Scientist: The target is ribosomal RNA large subunit methyltransferase H from Pseudomonadota: MAFFTLYTIGHRPPQWVREGFADYAKRLPPAWGLELVELKAELRSSDCAAERERARARECERLRARIPAGSRLVALDERGAAWTTETLAAKLAVWRDAARPVAFVIGGPDGFTDAFRREADELWQLSRLTLPHALVRVIVAEALYRAWSLLAGHPYHRGGATE

The starting design is an 80-residue minibinder: QDDDEEYYSEAEQELYERLSKAFKEWLKYRKKAMKIGDEAEEKGDRKGWKEFLKLLEFLHETLLEKLEKEYEKYEKERRQ

How does it sit?

Colleague: Every structure and binding outcome we discuss is a computational prediction, not a measurement. The binder has a loose leading segment and two helices. The first helix runs from target Trp16 and Pro132 past Tyr24 and Arg27. The second follows the target helix bearing Ile139, Glu142, Tyr145 and Arg146.

Scientist: Binder His60 hydrogen-bonds to target Glu142 and Arg146. I'm worried H60N might wreck binding. Should I be?

Colleague: Binding is predicted to worsen, so the starting design remains the running best. Asparagine still touches both residues, but the hydrogen bonds go and the binder shifts. The small amide may fill this space less well than a ring.

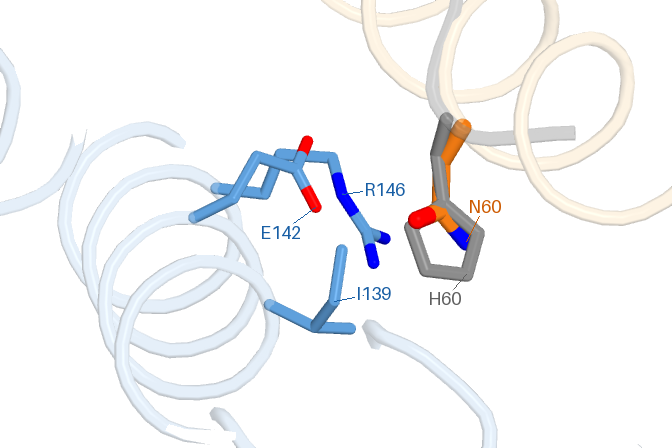
H60N near target Ile139, Glu142 and Arg146, with the old side chain gray, the new one orange and target residues blue. Dashes in these pictures mark polar contacts in a single prediction; the text counts only contacts that most of the models share.

Scientist: Binder Phe23 rests against target Trp16, Gly20 and Val138. Hypothetically, would F23V make binding worse or better?

Colleague: Better, by prediction, and this becomes the running best. Valine keeps only target Trp16, but the binder resettles, bringing its Lys24 against that tryptophan and its Trp26 against target Glu142. Perhaps the bulky ring prevents that seating.

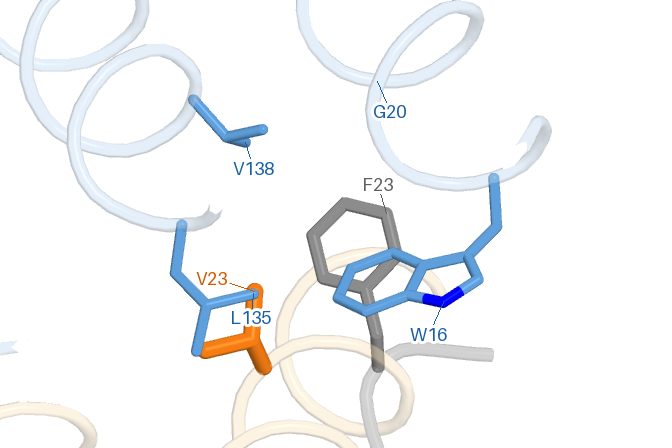
F23V with target Trp16, Gly20, Leu135 and Val138.

Scientist: Binder Tyr16 now touches target Pro132 and Leu135. How does Y16W alter recognition?

Colleague: Predicted recognition is essentially unchanged, so we keep tyrosine. The larger ring also reaches target Pro14, Trp16 and Ala134, while binder Tyr71 loses a hydrogen bond to the target Thr130 backbone. Gains and losses may cancel.

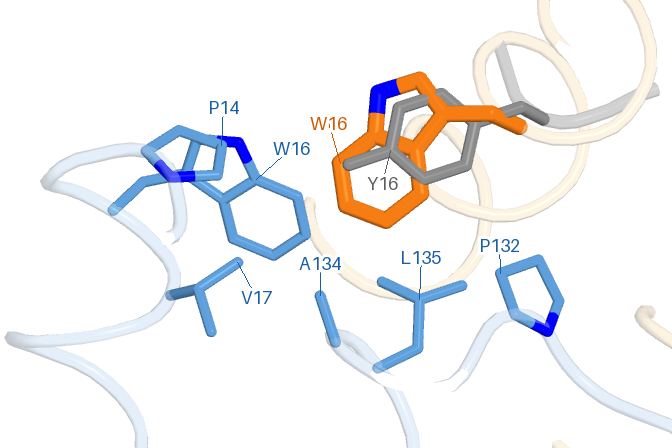
Y16W amid target Pro14, Trp16, Pro132, Ala134 and Leu135.

Scientist: Binder Glu5 has no stable contact, Leu27 meets target Trp16, Gly20, Tyr24 and Val138, and Glu57 hydrogen-bonds to target Thr85 and pairs with Arg146. Is E5V/L27I/E57A likely to be harmful?

Colleague: Yes, likely harmful, so it is dropped. Val5 makes no stable contact either, Ile27 retains only target Trp16 and Val138, and Ala57 merely grazes target Arg146. The lost salt bridge and thinner packing are both plausible causes.

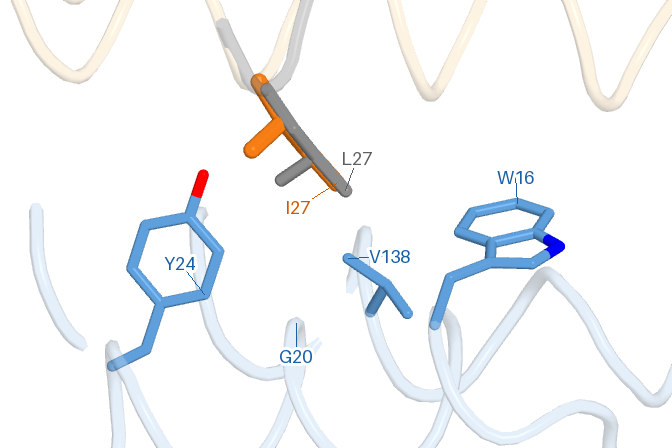
L27I with target Trp16, Gly20, Tyr24 and Val138.

Scientist: Binder Lys24 lies against target Trp16. Is the K24R variant a weaker or stronger partner?

Colleague: Neither, the prediction suggests, so lysine stays. Arginine touches the same tryptophan, and either long, positive side chain can presumably lie along its ring.

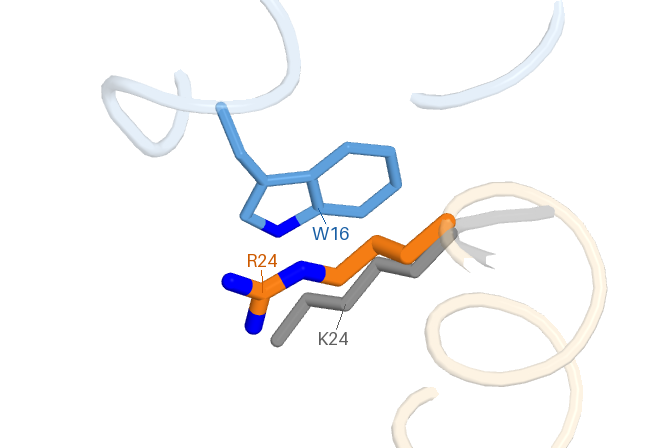
K24R beside target Trp16.

Scientist: Binder Leu56 sits against target Tyr145 and Arg146. Does L56F represent an improvement in binding?

Colleague: No, a large predicted regression, and we keep leucine. Phenylalanine meets the same residues, but the binder moves and loses contacts with target Gly20, Leu135 and Ile139. The rigid ring probably fits poorly enough to disturb both helices.

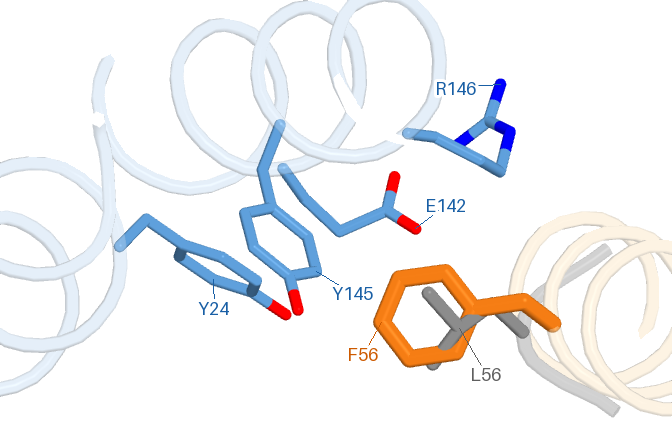
L56F among target Tyr24, Glu142, Tyr145 and Arg146.

Scientist: Binder Val23 and Lys24 touch target Trp16, and Leu56 still meets Tyr145 and Arg146. Should I worry about V23I/K24N/L56K?

Colleague: Yes, binding is predicted to worsen sharply, so none is kept. Ile23 and Asn24 hold on to target Trp16, and Ile23 adds Leu135. In the shifted complex, though, Lys56 leaves its site and only brushes target Gly160 and Glu163. A positive charge may be unwelcome beside target Arg146, although the other substitutions could contribute.

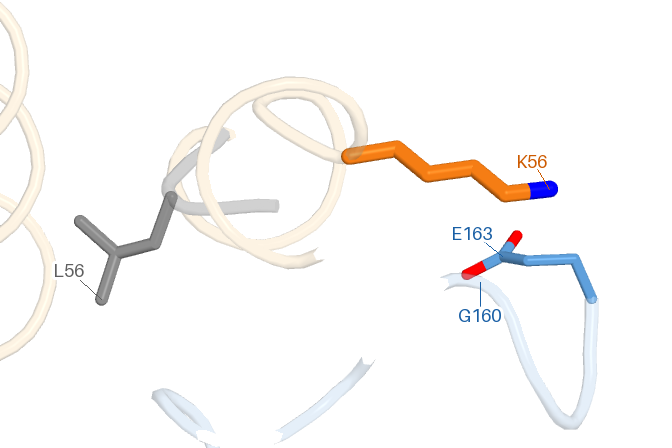
L56K with target Gly160 and Glu163, the old binder superimposed on the new pose.

Scientist: Binder Met34 contacts target Arg27 and Tyr145. Would M34L make binding worse or better?

Colleague: Better, in the model, giving a new running best. Leucine keeps both neighbours and adds target Tyr24, while binder Trp49 gains target Trp148. A branched, less flexible hydrophobic side chain may nestle better among the tyrosines.

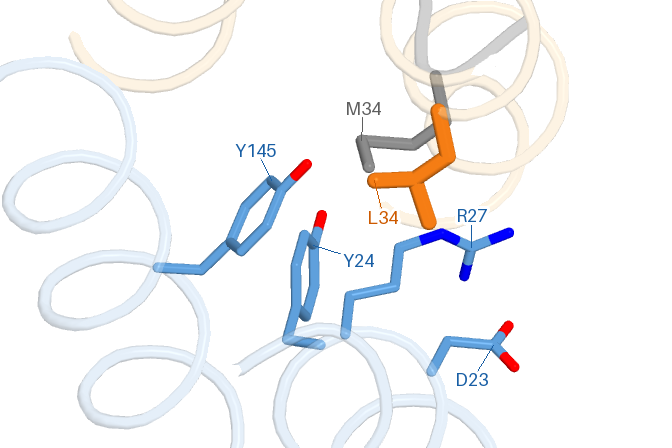
M34L with target Asp23, Tyr24, Arg27 and Tyr145.

Scientist: Binder Leu19 leans on target Pro132. How does L19Q alter recognition?

Colleague: Predicted recognition worsens, so leucine stays. Glutamine still reaches the proline, but binder Tyr16 loses target Leu135, and binder Tyr7 loses target Ala41 and Pro109. A polar amide is probably a poor match for this nonpolar patch.

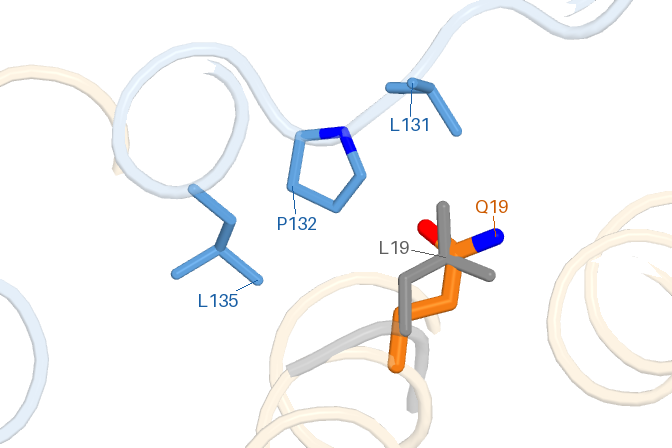
L19Q near target Leu131, Pro132 and Leu135.

Scientist: With Leu34 in place, binder Lys24 still touches target Trp16. Is K24R likely to be harmful here?

Colleague: No, likely neutral again, and it is not carried forward. Arginine keeps the same contact, so the two seem interchangeable.

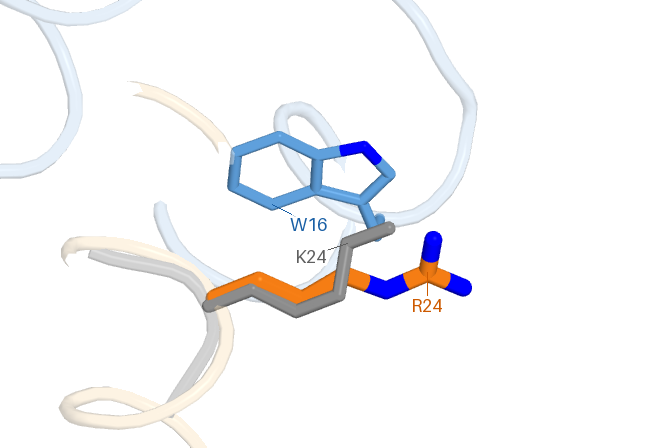
K24R against target Trp16.

Scientist: Binder Tyr16 touches target Pro132 and Leu135, and Leu19 shares that proline. Binder Trp49 meets target Trp148 and Ser149, hydrogen-bonding to the serine's backbone. Is Y16V/L19W/W49Y a weaker or stronger partner?

Colleague: Much weaker, the prediction says, so it is set aside. The binder repositions, Val16 has no stable contact, and Trp19 meets target Leu131 and Pro132. Tyr49 keeps the hydrogen bond but trades its packing for target Gly153. Shrinking aromatics at both ends of the interface may be costly, though no single substitution can be blamed.

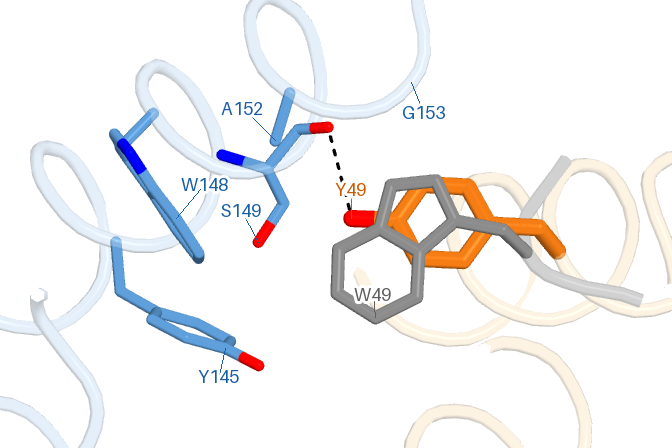
W49Y with target Tyr145, Trp148, Ser149, Ala152 and Gly153.

Scientist: Binder Tyr7, in the leading segment, touches target Ala41 through Arg44 and Pro109, and hydrogen-bonds to the Glu42 backbone. Does Y7F improve binding?

Colleague: No, it is a predicted regression, so tyrosine stays. Phenylalanine slides to target Arg44, Ser45 and Ser46 without the hydrogen bond, and binder Glu68 loses its salt bridge to target Arg128. The hydroxyl may help hold the segment in place.

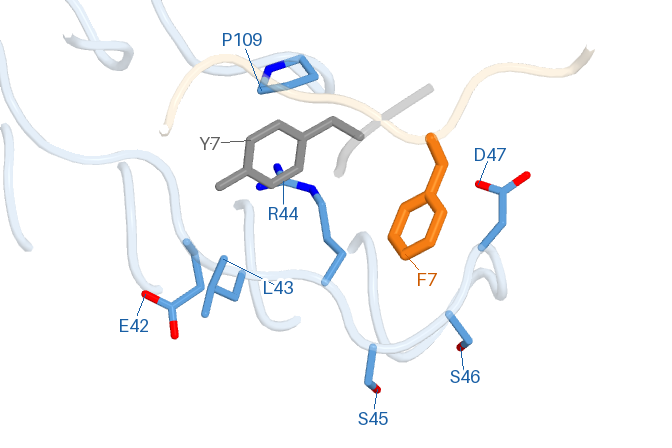
Y7F near target Glu42 through Asp47 and Pro109.

Scientist: Binder Ser20 touches target Trp16, Arg30 pairs with target Asp23 and touches Tyr24, and Tyr71 rests on target Leu129. Should I worry about S20V/R30N/Y71H?

Colleague: No, it is predicted to enhance binding and becomes the running best. Val20 offers target Trp16 a nonpolar surface. Asn30 gives up the salt bridge but hydrogen-bonds to target Tyr24. His71 keeps target Leu129 and hydrogen-bonds to the Thr130 backbone. Any of these might help, and their shares cannot be separated.

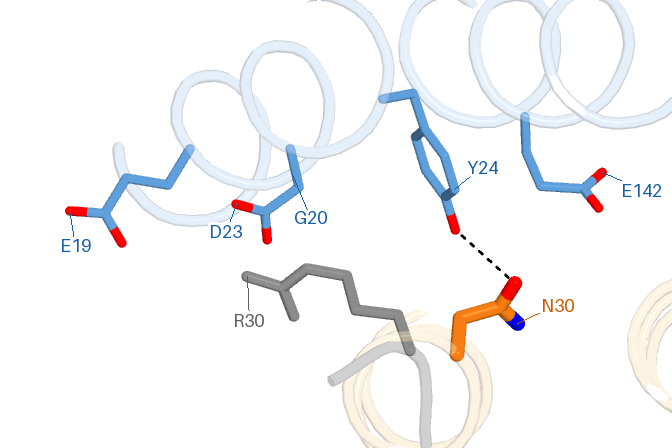
R30N with target Glu19, Gly20, Asp23, Tyr24 and Glu142.

Scientist: Binder Leu27 meets target Trp16, Tyr24 and Val138, Leu63 grazes target Ile139, and His71 holds target Leu129 and Thr130. Hypothetically, would L27P/L63G/H71F be worse or better?

Colleague: Far worse, by prediction, and it is discarded. The binder cannot be placed reliably, so there are no new contacts to interpret. Proline and glycine both tend to destabilise helices, and each helix receives one, which may undermine the fold.

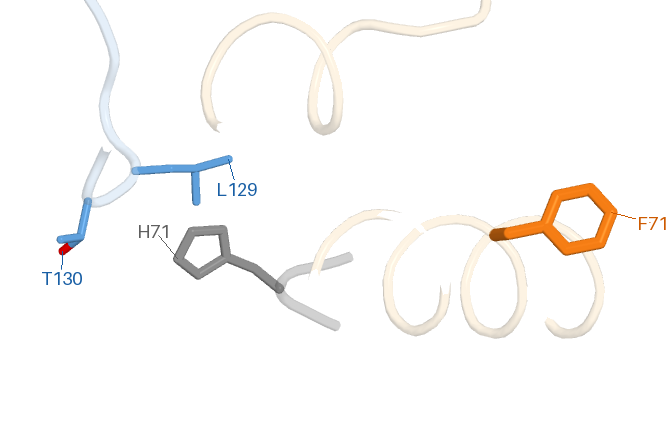
H71F with target Leu129 and Thr130, the variant superimposed on the earlier design's pose.

Scientist: Binder Gln1 brushes target Arg12, Asp3 brushes target His11 and Arg12, and Lys54 has no stable contact. How does Q1N/D3P/K54R alter recognition?

Colleague: Predicted recognition is about the same, so the running best stands. None of the new residues makes a lasting contact, which suggests these positions contribute little.

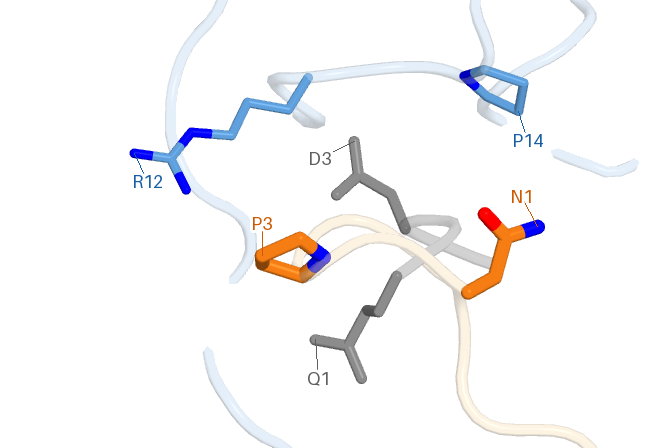
D3P and Q1N near target Arg12 and Pro14, the old binder superimposed on the new pose.

Scientist: Binder His60 now lies against target Arg146 and hydrogen-bonds to it. Is H60Y likely to be harmful?

Colleague: No, likely neutral, and histidine stays. Tyrosine keeps the packing without the hydrogen bond. Alongside the asparagine result, this hints that a ring matters more than the bond, although new contacts between binder Asp3 and target Gly10 through Arg12 could be compensating.

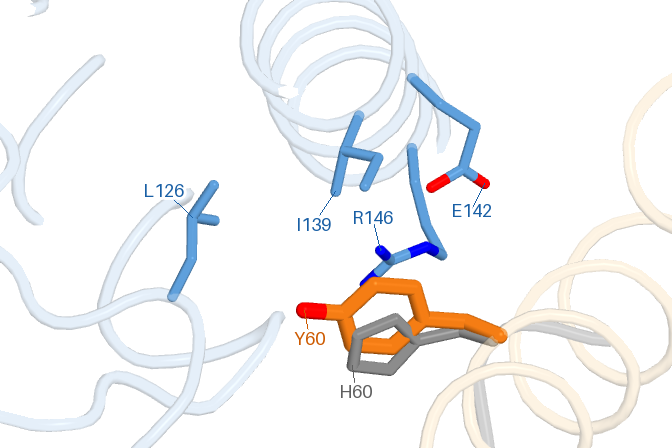
H60Y with target Leu126, Ile139, Glu142 and Arg146.

Scientist: Binder Glu41 lightly touches target Tyr156 and His157. Is the E41D variant a weaker or stronger partner?

Colleague: Apparently neither, in the model, so glutamate stays. The shorter aspartate has no stable contact, and binder Arg46 and Trp49 lose target His154. This edge seems to contribute little.

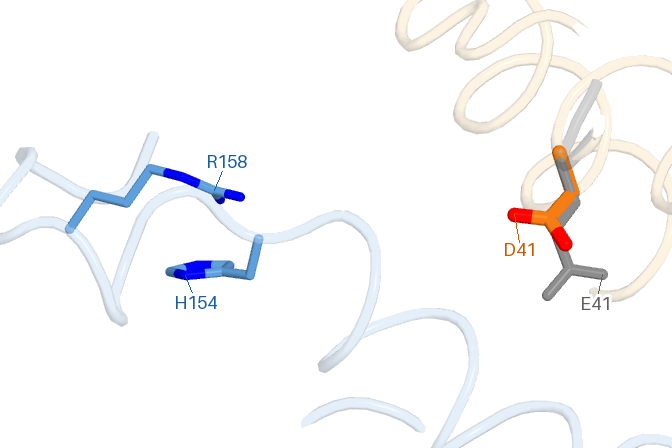
E41D near target His154 and Arg158.

Scientist: Binder Asn30 touches and hydrogen-bonds to target Tyr24. Does N30G represent an improvement?

Colleague: No, predicted binding is neither better nor worse, and we keep asparagine. Glycine hardly reaches the tyrosine, while binder Trp26 gains target Val138 and Leu34 gains target Asp23. The hydrogen bond looks dispensable, or those gains offset it.

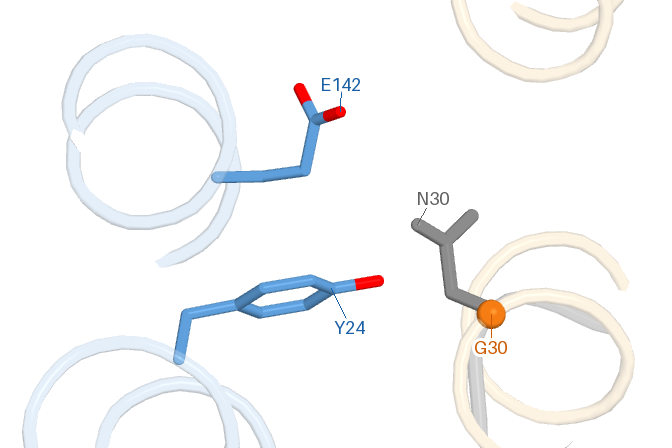
N30G with target Tyr24 and Glu142.

Scientist: Which design is best overall?

Colleague: The one carrying S20V/F23V/R30N/M34L/Y71H, which has a confidently modelled interface and is predicted to bind far better than the start: QDDDEEYYSEAEQELYERLVKAVKEWLKYNKKALKIGDEAEEKGDRKGWKEFLKLLEFLHETLLEKLEKEHEKYEKERRQ

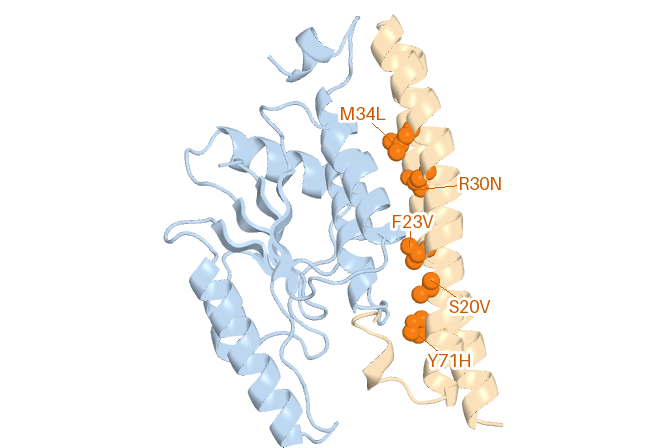
The whole final complex, with the target pale blue, the binder pale orange and side chains that differ from the start as orange spheres.

Scientist: So what does this target want from a binder?

Colleague: The predictions favor well-fitted hydrophobic side chains over sheer bulk. On the binder's first helix, that means a compact valine at 23 against target Trp16, and leucine at 34 among target Tyr24, Arg27 and Tyr145. Binder Leu27 spans target Trp16, Tyr24 and Val138. Target Pro132 suits leucine at binder position 19 and tyrosine or tryptophan at 16.

On the second helix, they favor leucine at 56 against target Tyr145 and Arg146, and histidine or tyrosine at 60. Binder Trp49 and the Glu57 salt bridge to target Arg146 look worth keeping, and Val20 and His71 belong to a favorable combination, though none was varied alone. Binder Tyr7 does better with its hydroxyl, while positions 1, 3, 30, 41 and 54 tolerate the changes tried, and 24 accepts lysine or arginine.

The predictions argue against phenylalanine at binder positions 23 and 56, glutamine at 19 and asparagine at 60. From combined substitutions only, they also caution against lysine at 56 and against pairing proline at 27 with glycine at 63.